Target, a bacterial GIY-YIG domain-containing protein: METLYYVYVLRSLKDGMNYTGYTQNLKLRFEQHTKGKVESTKNRRPLVLIYFEGCLNQQDATHREKYLKTHYGKMYLKNRLKHWHDESSNLI

Starting binder, a nanobody numbered sequentially along its chain: QVQLQESGGGLVQPGGSLRLSCAASGRSFRILAASWFRQAPGKEREFVATADWRFGLIFYADSVQGRFTVSRDNAKNTVYLQMNSLKPEDTAVYYCAIIVAGRGEPPPGYWGQGTQVTVSS

In silico complex, binder last:
Amino acid sequence: METLYYVYVLRSLKDGMNYTGYTQNLKLRFEQHTKGKVESTKNRRPLVLIYFEGCLNQQDATHREKYLKTHYGKMYLKNRLKHWHDESSNLI
Amino acid sequence: QVQLQESGGGLVQPGGSLRLSCAASGRSFRILAASWFRQAPGKEREFVATADWRFGLIFYADSVQGRFTVSRDNAKNTVYLQMNSLKPEDTAVYYCAIIVAGRGEPPPGYWGQGTQVTVSS
């Protein structure tokens, strides 16, 4: 059975900023964040999952995680989620 | 602006049940996810439950697992917290946060005023 390696992004409702992480078990990791078991996000809850990618190689996933944490990666993600962001402004 | 109103709190005996409601403003919008937090006097606000219906991800604090259930009614723009088998330690002001599709910059201000739940003999 193939293992998927995930890079994921959470949005903090408290501060409006993102968090990027890596995991082999997306559901478990999101649960850990939600329950306050992850020190870096414990005080930033509630958190919402806004994006994830899966691939078949761990090194590819960790490379992608590093990229998404850079300035250019953040710009990429903003554009990647453009329609999600625009949809929320149309609700007002 | 979107405004939230929690309701359904009250005084209940141990072992009892309450259903809290978190109703958004009268505007039509899509609820993507919701979280419930609570705050007892002299304590920090603590996590109770979260649901992300887009992905079927629903989690509860260990202290309420199996007793509380989060749900939504899209037609009414309302999120619910069903609380069963209530204990005195569940006494707190309960707050909801509702996530609609985000703008990306400012933090959402979707907290309501809270609703008091008191569990006592």

The site combines a target helix bearing Lys27, Phe30, Glu31, Thr34 and Lys35, a largely hydrophobic loop and strand surface around Leu13, Pro46, Val48 and Leu49, and the C-terminal tail. The binder starts with CDR2 against the helix and Leu49, CDR3 against Leu13, Val48 and the tail, and framework residues against Pro46 and the helix end. All structures and outcomes here are unverified computational predictions, not measurements.

The Ala101Thr/Arg103Asn design is compared with the starting binder, the first running best, and its predicted binding is equivalent. In CDR3, Arg103 gives up a backbone hydrogen bond to target Ser88, and Asn103 only grazes Asn90. Position 101 stays marginal, which suggests that these tail contacts contribute little.

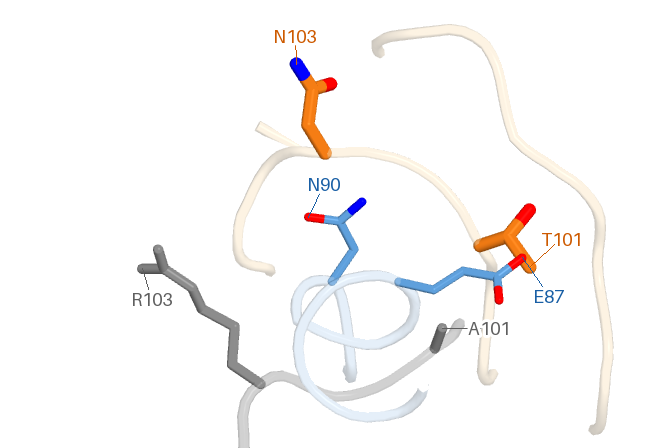
Ala101Thr/Arg103Asn near target Glu87 and Asn90, with old side chains gray, new ones orange and target residues blue. Each close-up shows one of several predicted models, with close polar atoms joined by dashes; some don't hold up in repeat predictions, and the text doesn't count them.

Put simply, Arg54Tyr/Phe55Ile is predicted to leave the binder sticking about as before. In CDR2, Tyr54 loses the arginine's hydrogen bond to the backbone of target Leu49. Ile55 keeps the phenylalanine's packing on Leu49 and adds target Phe30, so a branched hydrophobe seems acceptable here.

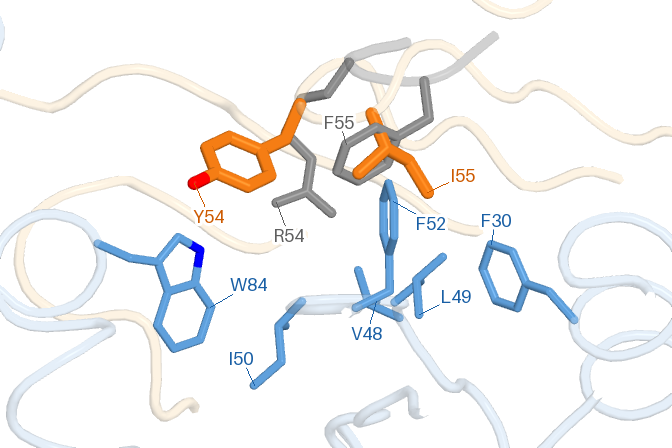
Arg54Tyr/Phe55Ile with target Phe30, Leu49 and their neighbors.

Looking at Arg30Tyr/Arg103Thr, the computed verdict is neutral. CDR1 position 30 has no lasting contact with either side chain. The pose shifts, and Thr103 rests on target Ser89 in place of the backbone bond to Ser88, another apparently even trade at the tail.

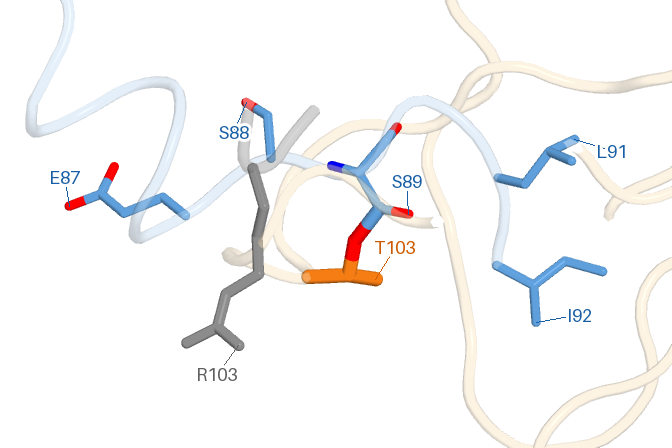
Arg103Thr beside target Ser88 and Ser89.

For Phe29Tyr, predicted binding is steady. Adding a hydroxyl to this CDR1 ring removes its packing on target Leu91, a contact that appears dispensable.

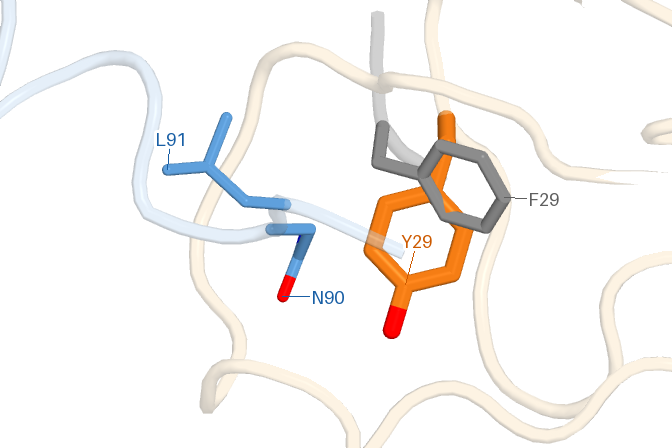
Phe29Tyr near target Asn90 and Leu91.

Phe55Gly/Pro108Ser on the binder brings predicted binding down, and no reliable pose emerges. Glycine removes the ring that covered target Leu49, while serine replaces a CDR3 proline that only brushed Leu13. Lost hydrophobic packing is a plausible cause, but both substitutions could also loosen their loops.

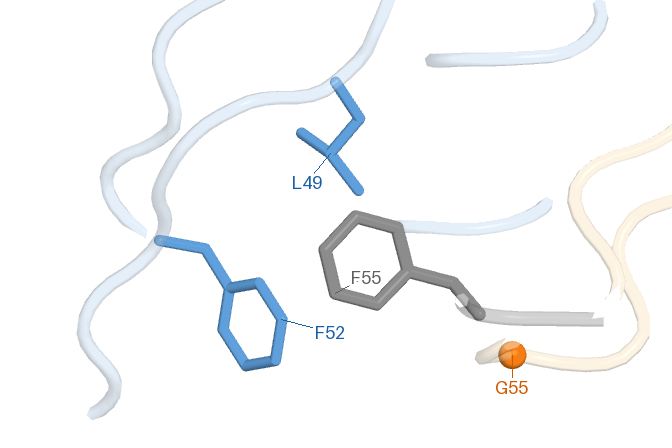
Phe55Gly with target Leu49 and Phe52.

The Arg54Ile/Leu57Phe design is judged better in predicted binding and becomes the running best. Ile54 forfeits the hydrogen bond to target Leu49 and has no stable contact. Phe57 keeps the leucine's contacts with target Lys27 and Phe30 and also reaches Leu49. A broad ring bridging helix and strand may explain the gain, though neither substitution is tested alone.

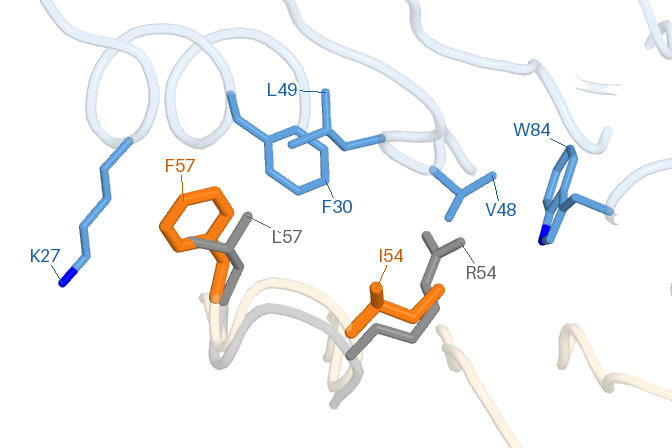
Arg54Ile/Leu57Phe with target Lys27, Phe30, Leu49 and Trp84.

Phe59Arg/Pro106Leu is predicted to make the binder stick far less tightly, and the complex cannot be placed with confidence. Phe59 in CDR2 lay across target Lys27, Phe30, Glu31 and Thr34, whereas Pro106 in CDR3 had no regular partner. A flexible, charged arginine probably replaces that flat ring poorly, although losing the proline may contribute.

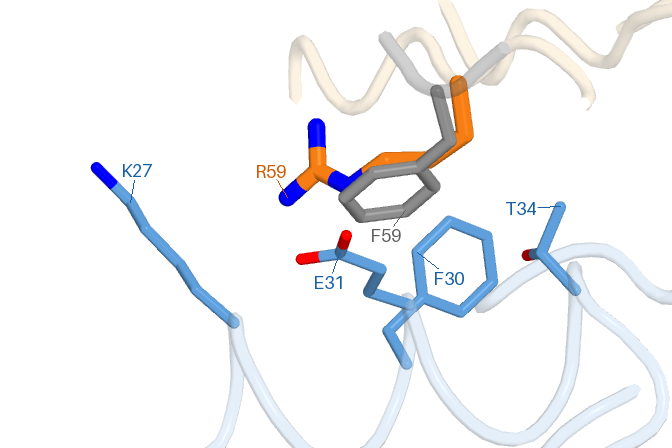
Phe59Arg with target Lys27, Phe30, Glu31 and Thr34.

Looking at Arg30Lys, the predicted verdict is neutral. The positive charge is preserved, and neither side chain settles against the target.

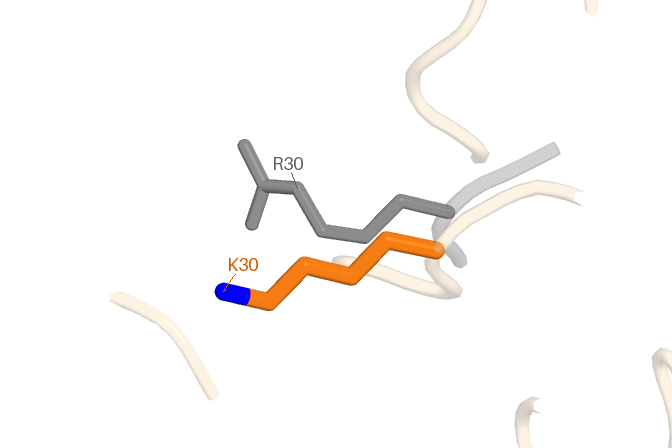
Arg30Lys, with no target residue close enough to be drawn.

For Ser35Gln/Phe57Ile, predicted binding is lower. Gln35 in CDR1 trades the serine's packing on target Pro46 for a hydrogen bond to the Leu47 backbone. Ile57 retains target Phe30 but loses Lys27 and Leu49. Binder Phe55 gains target Ile50, while binder Thr50 leaves Thr34. The new contacts seem not to make up for the reduced coverage of the helix.

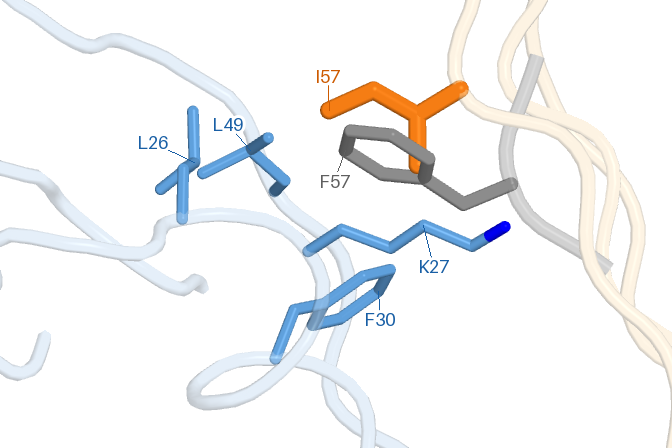
Phe57Ile with target Lys27, Phe30 and Leu49.

Phe55Asn/Phe59Leu on the binder sends predicted binding far down, without a trustworthy pose. Both CDR2 rings disappear: one that covered target Leu49 and Phe52, and one that spanned the helix from Lys27 to Thr34. Polar asparagine likely suits the greasy strand poorly, and leucine offers less surface, but their effects cannot be separated.

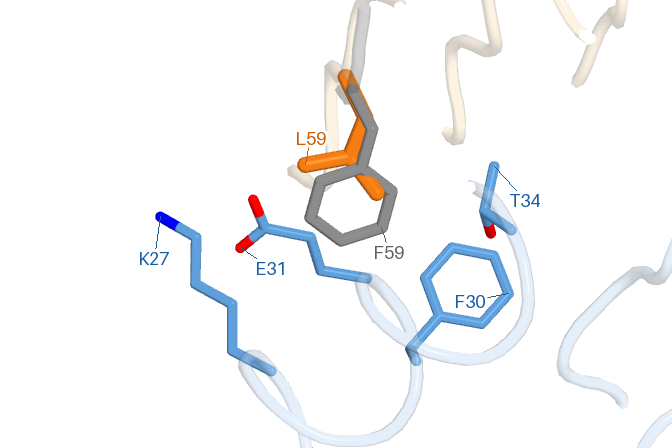
Phe59Leu with target Lys27, Phe30, Glu31 and Thr34.

Against the running best, Thr50Ile/Pro106His is judged equivalent in predicted binding. The pose moves, but Ile50 in CDR2 touches target Thr34 just as threonine did, so the hydroxyl seems unnecessary. His106, like the proline, makes no persistent contact.

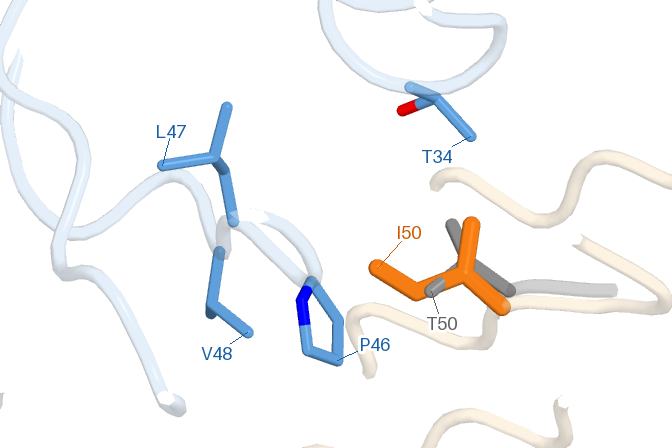
Thr50Ile with target Thr34, Pro46 and Val48.

Put simply, Phe57Ile/Glu105Trp is expected to make the binder stick less tightly. Ile57 again keeps only target Phe30. Unlike the glutamate, Trp105 in CDR3 engages the target, at Ile50, Leu81 and His85. In the shifted pose, framework Trp111 gains target Leu13 and framework Phe47 loses Lys35. Both designs with Ile57 fall behind, which suggests that the ring matters, though each has a second substitution.

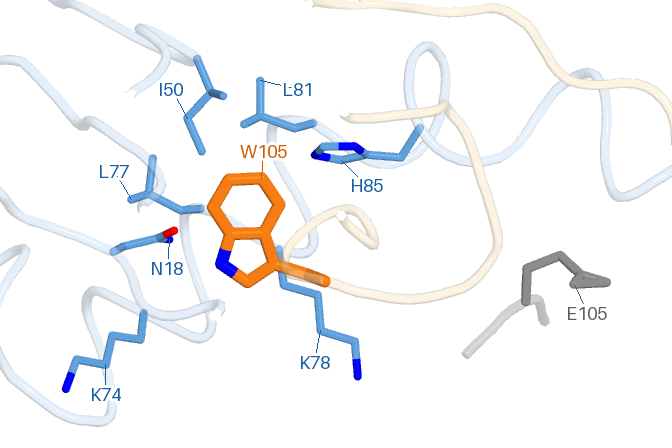
Glu105Trp with target Ile50, Leu81 and His85.

Looking at Ile99Tyr, the predicted verdict is favorable, and this design becomes the running best. The longer CDR3 side chain keeps target Leu13 and Val48 and extends to Ile50. As the pose adjusts, binder Ala33 meets target Val48, binder Phe55 meets Ile50, and binder Asp52 hydrogen-bonds to the Leu49 backbone. This substitution alone earns the gain, probably by covering the hydrophobic patch more fully and seating the neighboring loops against the strand.

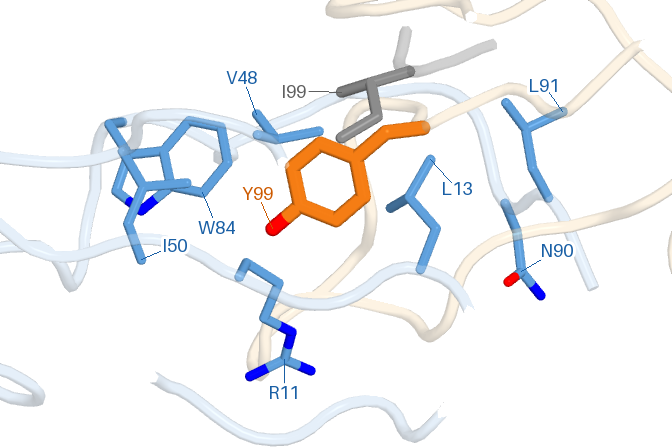
Ile99Tyr with target Leu13, Val48 and Ile50.

For Arg27Tyr/Phe57Asn, modelled binding is lower. Arg27 in CDR1 only skimmed target Leu91, and tyrosine finds no partner. Asn57 holds target Phe30 but drops Lys27 and Leu49, and binder Asp52 loses its bond to Leu49. As with isoleucine, the smaller side chain at 57 seems unable to bridge helix and strand.

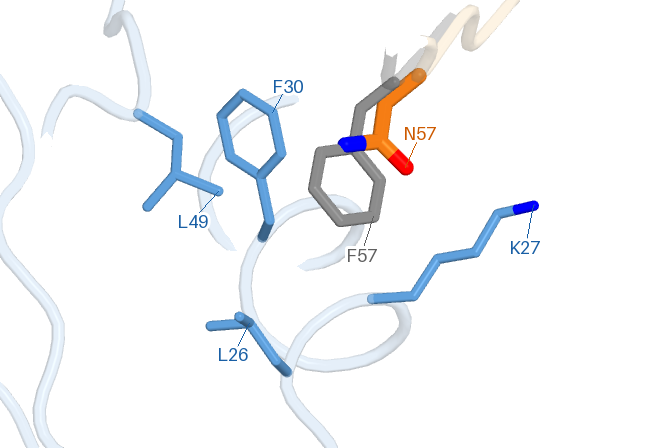
Phe57Asn with target Lys27, Phe30 and Leu49.

Ala33Val on the binder takes predicted binding down. Although larger, valine loses the contact that this CDR1 alanine made with target Val48. The pose shifts, separating binder Asp52 and Phe57 from target Leu49 and binder Phe55 from Ile50, while binder Pro106 picks up Leu13. Branching so near the backbone may prevent close seating on the strand.

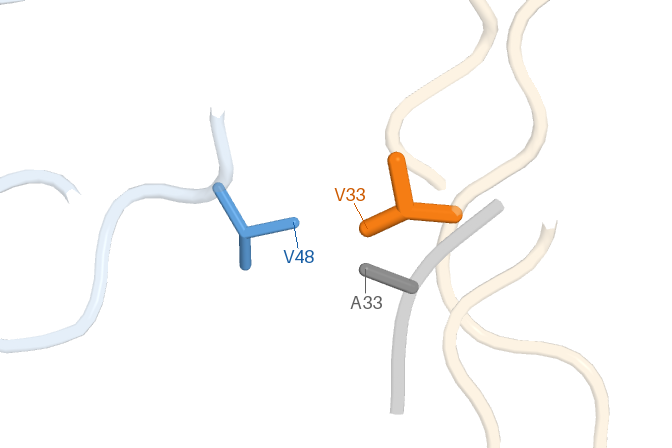
Ala33Val beside target Val48.

The Arg27Val/Gly104Val design is judged level with the running best in predicted binding. Val27 drops a faint contact with target Leu91. In CDR3, Val104 exchanges the glycine's backbone hydrogen bond to target His85 for packing on Leu13, apparently at little net cost.

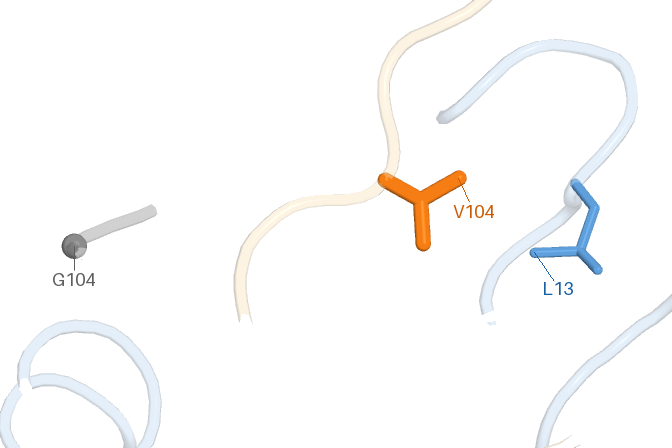
Gly104Val beside target Leu13.

Ala33Gln is predicted to leave the binder sticking much as before. Glutamine replaces packing on target Val48 with a hydrogen bond to the Leu47 backbone. The pose moves, and binder Leu32, Asp52 and Phe55 lose their links to target Trp84, Leu49 and Ile50, respectively. The new bond may offset these losses. Since glutamine is longer than valine, size alone does not govern this position.

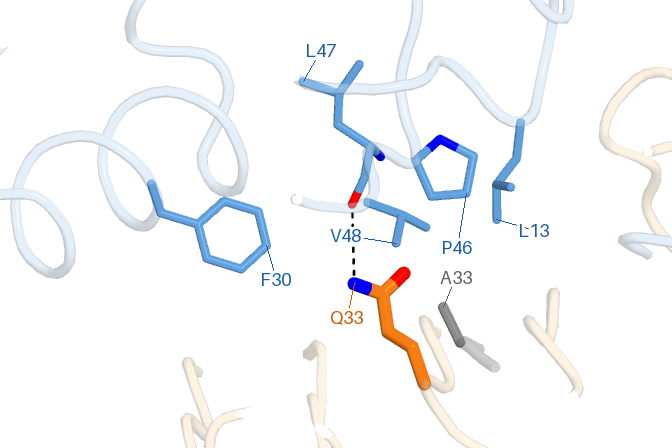
Ala33Gln with target Pro46, Leu47 and Val48.

Looking at Ser28Thr/Asp52Asn, the computed verdict is favorable, making this the running best. Thr28 in CDR1 loses a glancing contact with target Leu91. Asn52 in CDR2 keeps the aspartate's packing on target Phe30 and its bond to the Leu49 backbone, and binder Phe57 gains Leu26. The contacts change too little to explain the gain clearly. A neutral amide may be easier to bury here than a carboxylate, but that substitution is not isolated.

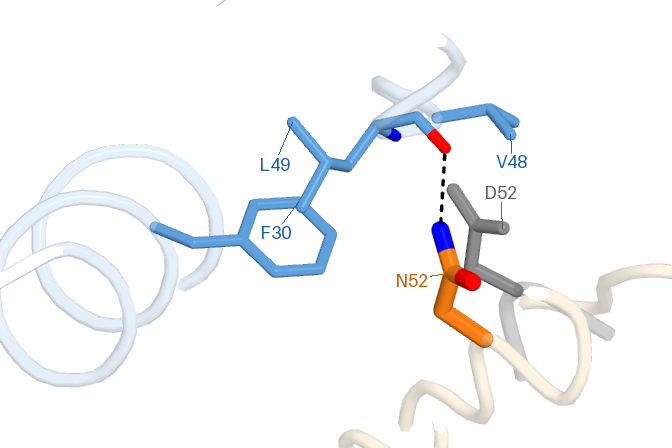
Asp52Asn with target Phe30, Val48 and Leu49.

For Arg30Lys/Pro108Gly, predicted binding is higher, and both substitutions are kept. Lys30 now brushes target Ser88 and Leu91, and Gly108 comes lightly against Ser12, Leu13 and Gly16, where proline had no stable contact. Framework Trp111 gains a hydrogen bond to the target Leu13 backbone, while binder Phe57 loses Leu26. Arg30Lys alone was neutral in an earlier background, so the glycine is the likelier contributor, perhaps by letting CDR3 settle closer.

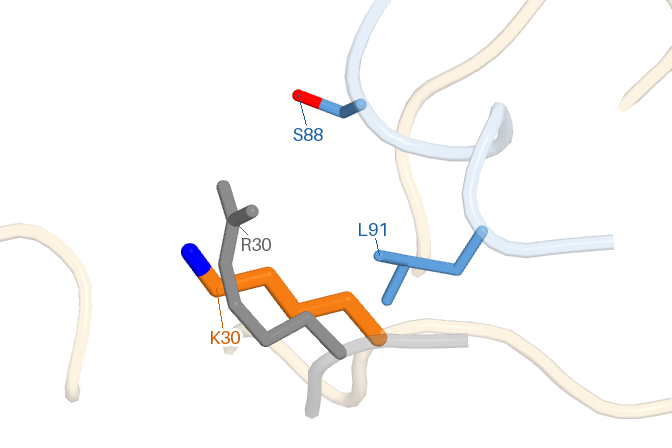
Arg30Lys near target Ser88 and Leu91.

The best design overall carries Ser28Thr/Arg30Lys/Asp52Asn/Arg54Ile/Leu57Phe/Ile99Tyr/Pro108Gly. It is predicted to bind far better than the start, with a confidently modelled interface.

Final binder: QVQLQESGGGLVQPGGSLRLSCAASGRTFKILAASWFRQAPGKEREFVATANWIFGFIFYADSVQGRFTVSRDNAKNTVYLQMNSLKPEDTAVYYCAIYVAGRGEPPGGYWGQGTQVTVSS

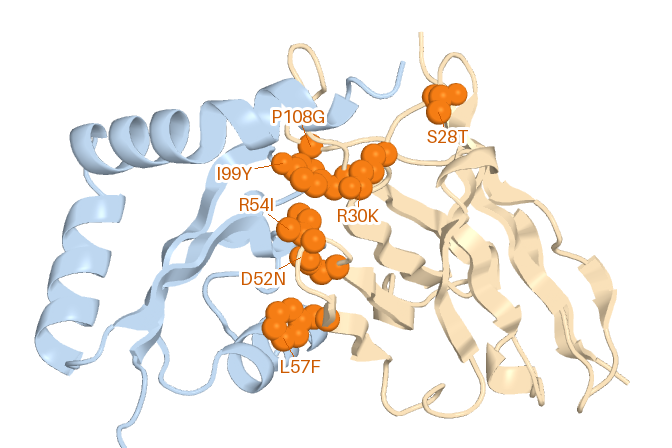
The final complex, with the target pale blue, the binder pale orange and side chains that differ from the start as orange spheres.

The predictions favor a binder that covers this target's helix and adjacent strand with broad hydrophobic side chains. Binder Phe57 bridges target Lys27, Phe30 and Leu49, and binder Phe59 lies along the helix. Position 55 appears to need a hydrophobe, either phenylalanine or isoleucine, over target Leu49. The clearest single gain is binder Tyr99, across target Leu13, Val48 and Ile50.

Around this core, the favored design has Asn52 bonding to the target Leu49 backbone, Ala33 against target Val48 and a flexible Gly108. Its framework Phe37, Phe47 and Trp111 pack around target Pro46, Thr34 and Leu13, and its Asp62 pairs with target Lys35, though these binder positions are never varied. Binder positions 27, 29, 30 and 103 appear tolerant of the changes tried.

The predictions argue against valine at binder position 33 and, from paired substitutions, against glycine or asparagine at 55, isoleucine or asparagine at 57, and arginine or leucine at 59. They do not favor new contacts elsewhere that come at the expense of the aromatic CDR2 surface.